# Shaping a minibinder to an acyl carrier protein

The starting design is a helical minibinder of 93 residues, set against an acyl carrier protein from Kineosporia.

Target: MTRDQIFATVVEFATSVGDQVSGQTIALDDTPLSVHGLSSMGLLQLFTQLEDHFGIRISDGDGLRAGSALDVVDLVERKLGARAGETS

Starting design: SKYYRKFTEEEIEKVEKILEKFRGEEGIREILFKILKEEDYTREERDRLVKLLLEASEKISSPEEMMRLLKELLEKARTVEEKLEIIERYANQ

Predicted starting complex, target first:
Amino acid sequence: MTRDQIFATVVEFATSVGDQVSGQTIALDDTPLSVHGLSSMGLLQLFTQLEDHFGIRISDGDGLRAGSALDVVDLVERKLGARAGETS
Amino acid sequence: SKYYRKFTEEEIEKVEKILEKFRGEEGIREILFKILKEEDYTREERDRLVKLLLEASEKISSPEEMMRLLKELLEKARTVEEKLEIIERYANQ
Repeated sequence: MTRDQIFATVVEFATSVGDQVSGQTIALDDTPLSVHGLSSMGLLQLFTQLEDHFGIRISDGDGLRAGSALDVVDLVERKLGARAGETS
Repeated sequence: SKYYRKFTEEEIEKVEKILEKFRGEEGIREILFKILKEEDYTREERDRLVKLLLEASEKISSPEEMMRLLKELLEKARTVEEKLEIIERYANQ
């Protein structure tokens, strides 16, 4: 799973959960997703969708740390790497 | 400015302690995150809020009481000072 594939999924899910989110303006950077219109409830829904889609666990601490698309992509990438280590 | 908006590891540890006590209470998690992430706080203001919320959570014995506190913060407080006053009532019971 590449970072570009993860980012595309994050944007897709962010626009799905947020009525006022424009995916066209979201870049892979540290701009808070709230600037793009994603509420804290929307962010929690985004995390639930990412957990289900990628088969990962996003802790409460992870949720507090992650506010931007870059944060979320880094988080998912880290979790996917940790899952791979668990099976070995 | 983005440095000032990030949660410190100390803040995260305190919030995790609160949510561990109320594990499985999705409504508590949702409202707590809304309070902490959706409002602009100075670093000092948020540090005070998180510290006092942890203290109150240690005195609160039920999820229903915790939910009452969090709803008061959303519905009755317009300023950080008002939020702190509400939390302090629960911390000093």

The binder's first helix lies along target residues D60 to R65, with I12 and V15 against L64. Its second helix reaches across to target S40, M41 and L44, and places F33 between L44 and L64. Salt bridges join binder K6, E9 and R29 to target D71, R65 and D60, respectively.

All structures and binding outcomes here are predicted by computation, and none is measured. Each variant is made from the best design so far and compared with it. Mutations are always in the binder, and the partners they contact belong to the target.

## E16Q and E38I

E16 hydrogen-bonds to the backbone of G61, and E38 to both the backbone and side chain of S40. With both replaced, the variant ranks far worse and has no reliable pose. Isoleucine's side chain cannot hydrogen-bond, a plausible cost, though E16Q may contribute.

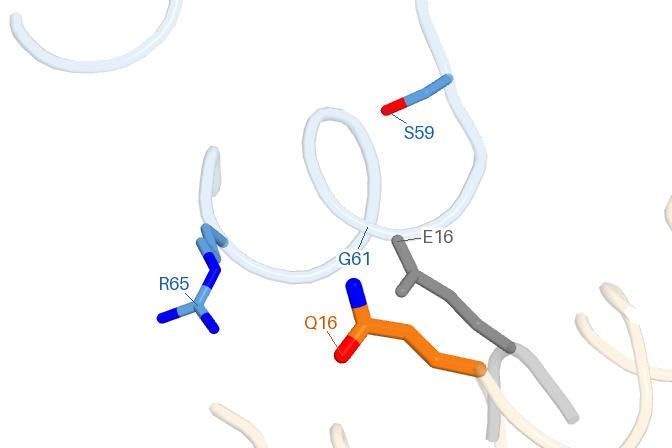
E16Q near target S59, G61 and R65, with the old side chain gray, the new one orange and target residues blue. Only one of the repeated predictions is pictured each time, with dashes for its possible hydrogen bonds; the text follows the consensus of the predictions, so the two can differ.

## R29D and K37I

R29 pairs with D60, while K37 touches L64 and hydrogen-bonds to the backbone of G63 and A66. Predicted affinity falls steeply, and the model cannot place the binder with confidence. Aspartate at 29 would face a like charge, and isoleucine would give up the backbone bonds.

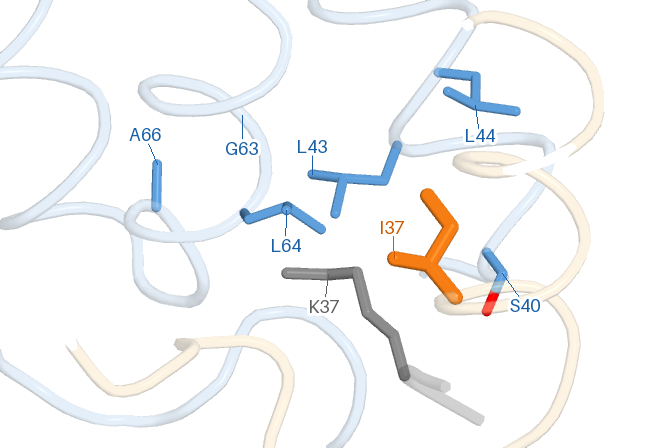
K37I beside target S40, L43, L44, G63, L64 and A66.

## E9W and L19K

E9 forms a salt bridge with R65, and L19 rests against D60. This pair ranks far worse, with the pose uncertain. Lysine might seem a natural partner for D60, but any such attraction evidently fails to offset the other changes.

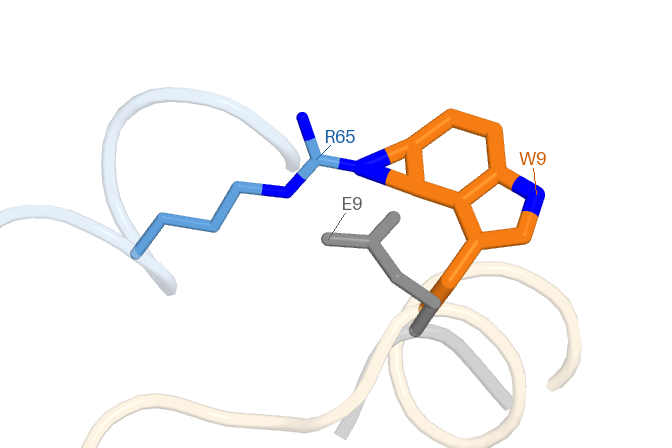
E9W next to target R65.

## K2R

K2, in the binder's opening loop, makes no lasting contact with the target. Predicted affinity rises, and the mutation is kept. Arginine makes no lasting contact either, so the interface offers no explanation.

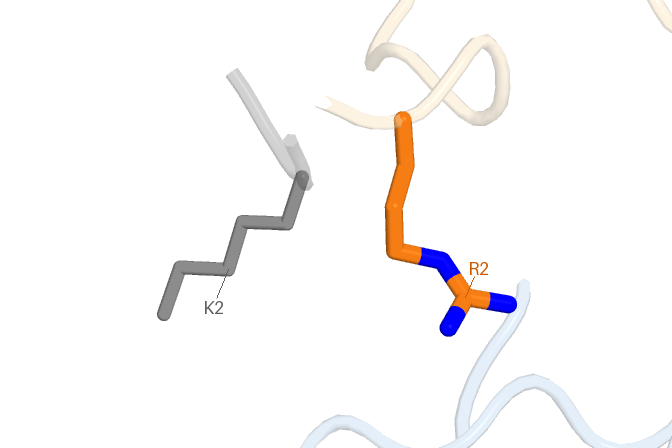
K2R, with the old binder laid onto the new pose and no target residue near enough to draw.

## R29Q and F33L

R29 supplies the bridge to D60, and F33 lies against L44, D60, G63 and L64. The result is a large fall in predicted affinity and no trustworthy pose. Losing the charge, shrinking the central side chain, or both could be responsible.

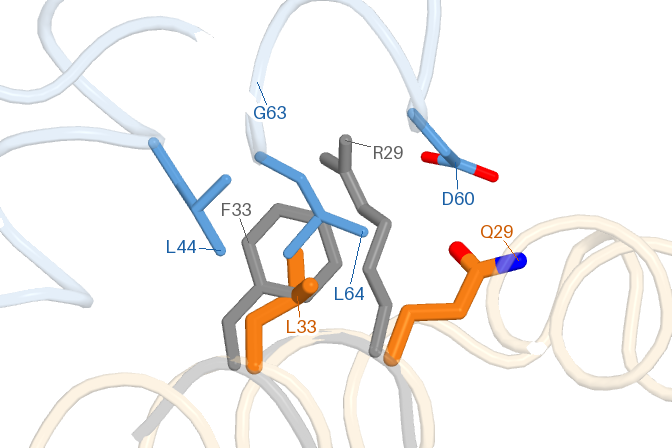
F33L and R29Q laid onto the earlier pose, with target L44, D60, G63 and L64.

## E38D and L54F

E38 hydrogen-bonds to S40, whereas L54, in the third helix, has no regular target partner. The variant ranks better, and both mutations carry forward. D38 keeps the bonds to S40, F54 stays off the interface, and binder K6 loses a salt bridge to target D30. A shorter acid may hold S40 with less flexibility, or F54 may improve the binder's own packing, but the contacts do not decide.

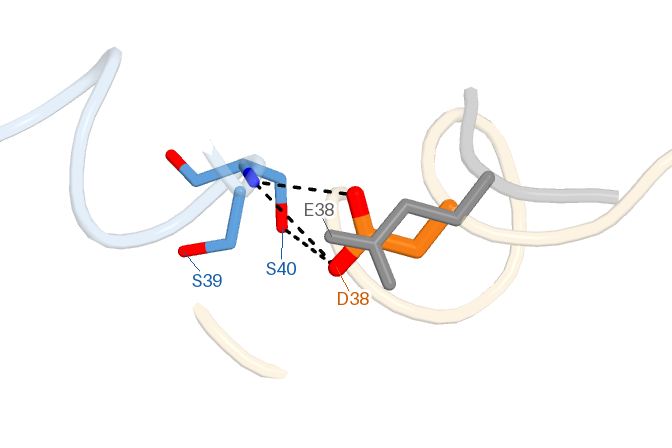
E38D beside target S39 and S40.

## L19Y and F33M

L19 touches D60, and F33 occupies the patch between L44 and L64. Predicted affinity drops sharply, leaving no dependable pose. Flexible methionine may cover the patch less well than a ring, and tyrosine may be too bulky at 19.

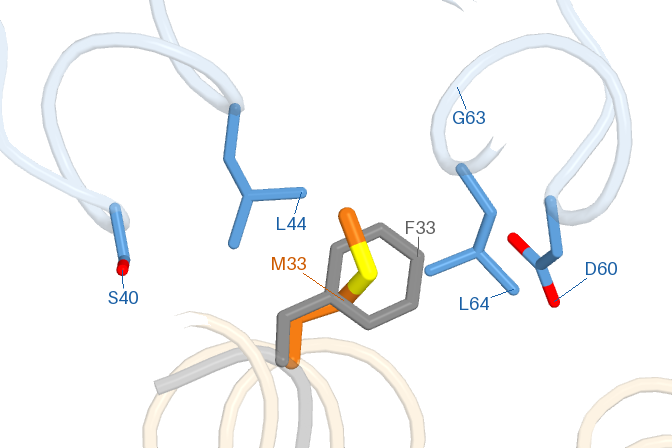
F33M among target S40, L44, D60, G63 and L64.

## E9D and K34R

E9 pairs with R65, and K34 only grazes S40. The ranking is essentially unchanged, so neither mutation is adopted. D9 preserves the salt bridge, and R34 leans on M41. Both retain their charge, which may be why so little shifts.

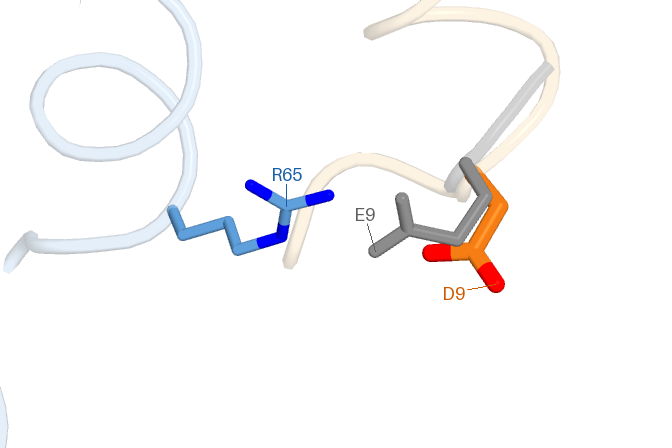
E9D facing target R65.

## Y4W and E9Q

Y4 sits against P32, and E9 bridges to R65. This variant ranks worse. W4 adds contact with G67, while Q9 reduces the salt bridge to a hydrogen bond. The lost charge is a plausible cause, although tryptophan's effect is not separated from it.

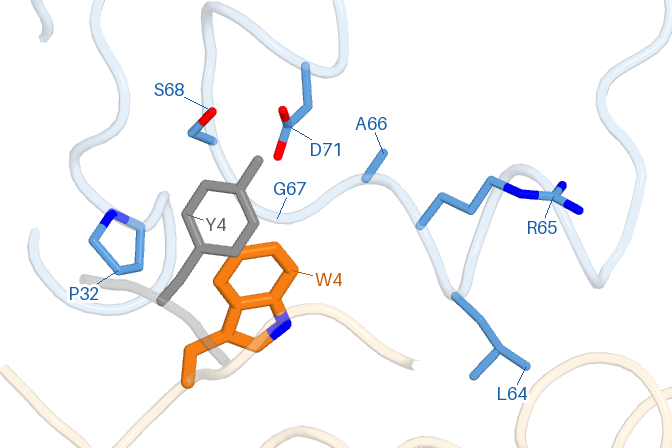
Y4W near target P32, L64 to S68, and D71.

## E30V and K37E

E30 touches L44, and K37 hydrogen-bonds to the backbone of G63, L64 and A66. Predicted affinity falls a long way, and no clear pose emerges. Glutamate at 37 would point negative charge toward backbone carbonyl oxygens, a likely mismatch, though valine at 30 may also matter.

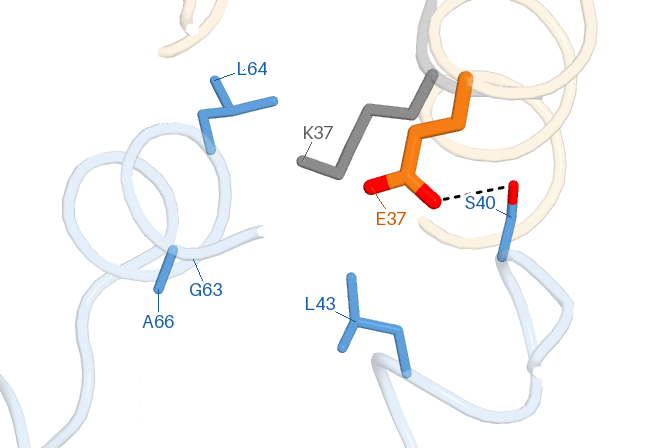
K37E beside target S40, L43, G63, L64 and A66.

## F7L and E30Q

F7 lies on L64, and E30 on L44. Predicted affinity rises, making this the best design so far. L7 still meets L64 and Q30 shifts to M41, while F33 loses contact with D60 and K37 no longer packs against L64. A neutral amide may suit this nonpolar stretch better than an acid, but F7L could equally account for the gain.

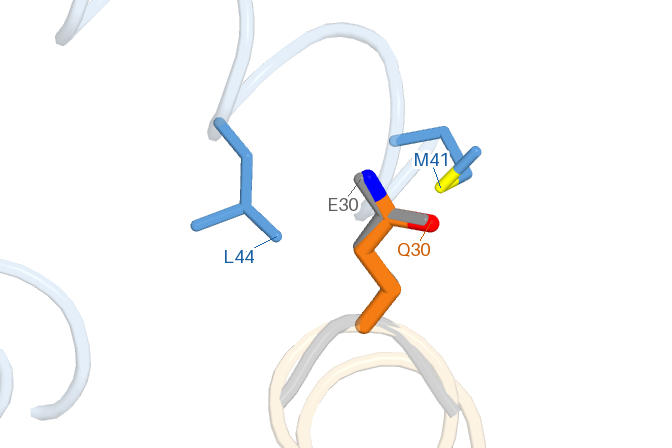
E30Q near target M41 and L44.

## Y3E and K37V

Y3 has no persistent target contact, and K37 now touches L43 and hydrogen-bonds to the backbone of L64 and A66. The variant ranks far worse. E3 stays clear of the target, V37 rests on S40, and F33 trades G63 for D60. The backbone bonds are lost with little apparent compensation, though Y3E may have an indirect cost.

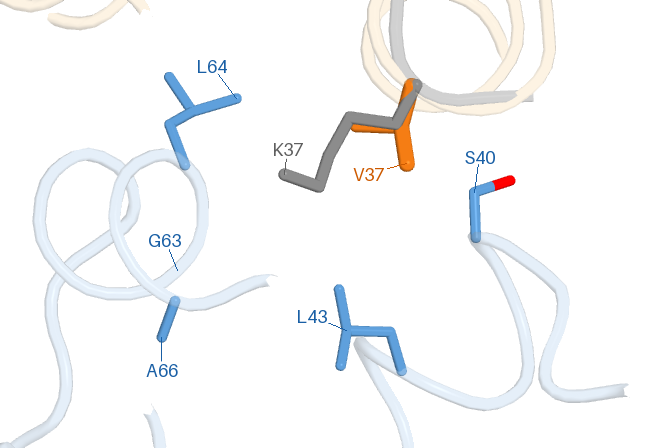
K37V beside target S40, L43, G63, L64 and A66.

## F33W and K37V

F33 covers L44, G63 and L64, and K37 holds the target backbone at L64 and A66. The variant ranks better, and both mutations are retained. W33 keeps the old partners, extends to F47 and D60, and hydrogen-bonds to D60. V37 again meets S40, and binder R29 packs against D60.

Tryptophan offers a broader ring and an NH donor, apt for a nonpolar patch bordered by an acid. Since K37V also appears in a much poorer variant, W33 is the likelier source of the gain. Neither is tested alone, however, and the smaller valine may make room for the ring.

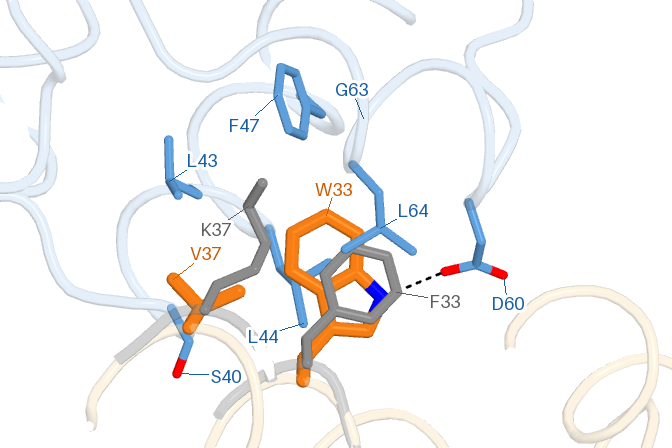
F33W and K37V among target S40, L43, L44, F47, D60, G63 and L64.

## L19T

L19 rests on D60, which now also accepts the hydrogen bond from W33. This single mutation brings a large fall in predicted affinity. T19 hydrogen-bonds to D60 and the W33 bond disappears, while binder Y4 and I12 pick up contacts with G67 and G61. Leucine's nonpolar shape probably helps seat D60, and a new polar bond is no substitute.

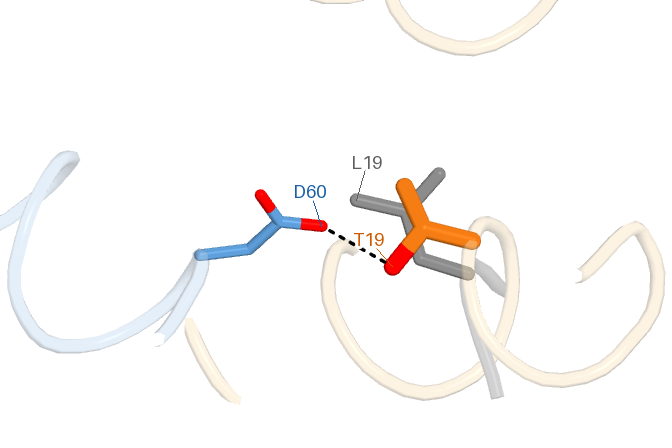
L19T next to target D60.

## E9Q and W33K

E9 pairs with R65, and W33 spans the patch from L44 to L64. The ranking is far worse, with no convincing pose. Lysine would put a charge among nonpolar side chains, on top of the lost bridge at 9.

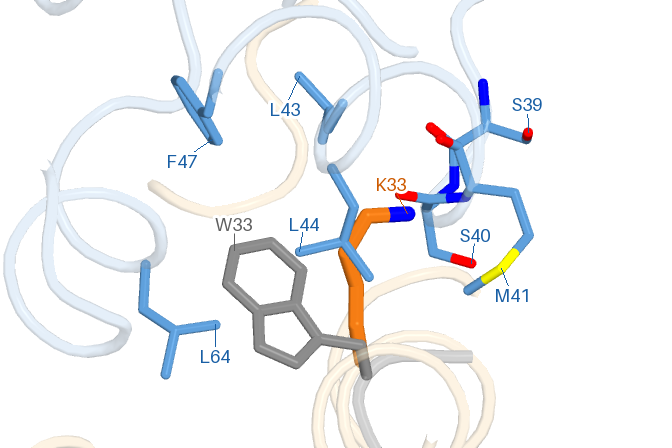
W33K laid onto the earlier pose, with target S39, S40, M41, L43, L44, F47 and L64.

## L19K and R29Y

L19 and R29 both touch D60, the arginine through a salt bridge. Predicted affinity falls heavily, and the binder's placement becomes uncertain. Moving the positive charge from 29 to 19 apparently cannot recreate the fit around this acid.

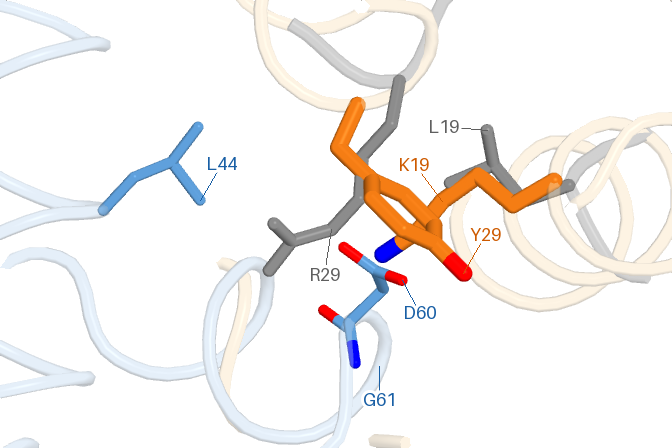
R29Y and L19K laid onto the earlier pose, with target L44, D60 and G61.

## K6F and I12E

K6 bridges to D71, and I12 lies against L64 and R65. The variant ranks far worse and lacks a credible pose. It removes an ion pair and brings an acid up against a leucine, and either could be costly.

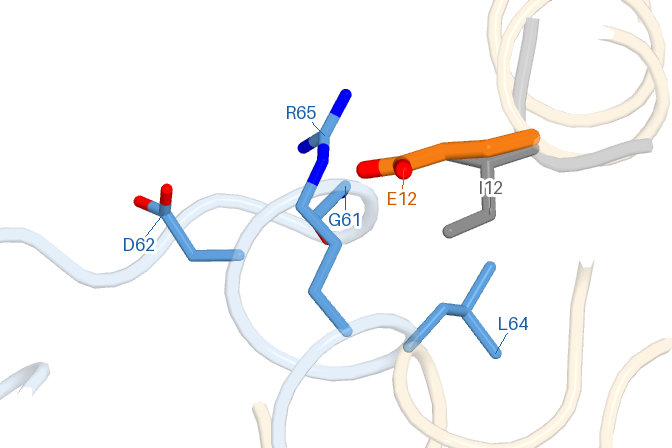
I12E laid onto the earlier pose, with target G61, D62, L64 and R65.

## D38Y

D38 hydrogen-bonds to the backbone and side chain of S40. Tyrosine alone lowers predicted affinity greatly. It spreads over target S34, S39, S40 and L43 and hydrogen-bonds to the backbone of target L38, but the bonds to S40 vanish. V37 also leaves S40, R29 loses its packing on D60, and W33 loses its hydrogen bond. S40 begins a helix, where exposed backbone NH groups favor a carboxylate, so the added surface probably cannot replace that anchor.

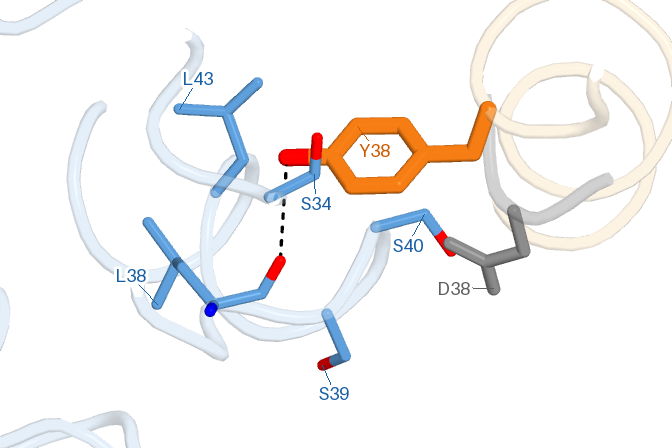
D38Y among target S34, L38, S39, S40 and L43.

## K6A and D38T

K6 pairs with D71, and D38 holds S40. Together the mutations rank far worse. A6 touches R65, and T38 touches S40 without hydrogen-bonding to it. Binder Y3 gains contact with V35, and Y4 with G67 and the L64 backbone, yet these seem too little to replace the two charged anchors.

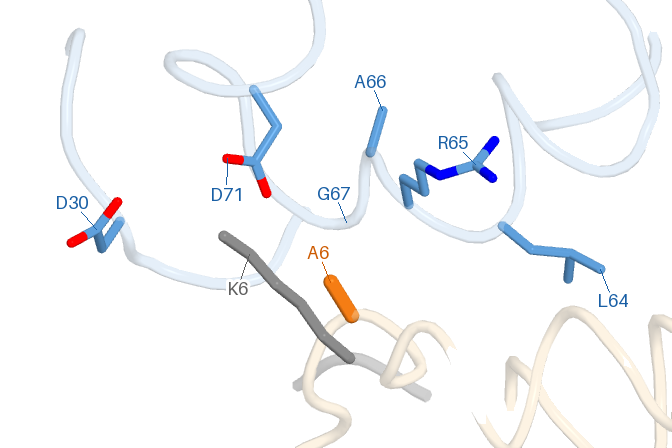
K6A near target D30, L64 to G67, and D71.

## What the target wants

The best design overall is the one produced by F33W and K37V, which also carries K2R, F7L, E30Q, E38D and L54F. It ranks far better than the start, and its interface is predicted with confidence.

Final design: SRYYRKLTEEEIEKVEKILEKFRGEEGIRQILWKILVDEDYTREERDRLVKLLFEASEKISSPEEMMRLLKELLEKARTVEEKLEIIERYANQ

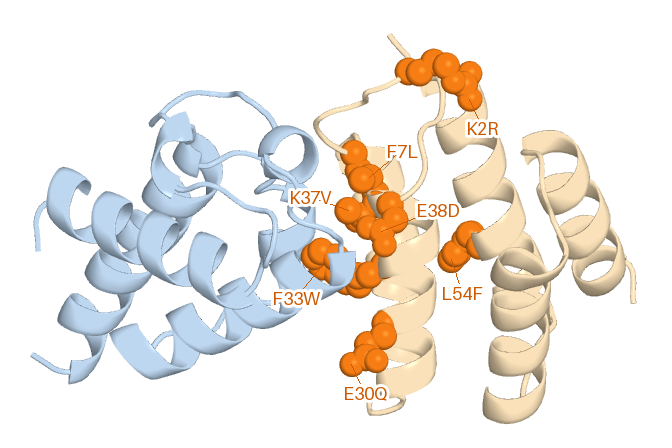
The final complex, with the target pale blue, the binder pale orange and side chains that differ from the start as orange spheres.

The predictions favor a large aromatic at binder position 33, best of all tryptophan, covering target L44, F47, G63 and L64 and donating a hydrogen bond to D60. Around D60 they favor leucine at 19 and arginine at 29. At 38 they favor an acid that binds the backbone and hydroxyl of S40. Single mutations support the choices at 19 and 38, while the rest of the interface is inferred from pairs and contacts.

The favored design also sets nonpolar I12 and V15 against L64, acids at 9 and 16 toward R65, and lysine at 6 toward D71. Neutral glutamine at 30 meets M41, and valine at 37 is favored only in the company of W33.

The predictions argue against charge on the nonpolar patch, smaller side chains at 33, acids at 29 or 37, and replacing the leucine at 19 or the acid at 38. Extra contacts do not appear to pay when they disturb the hold on S40 or D60.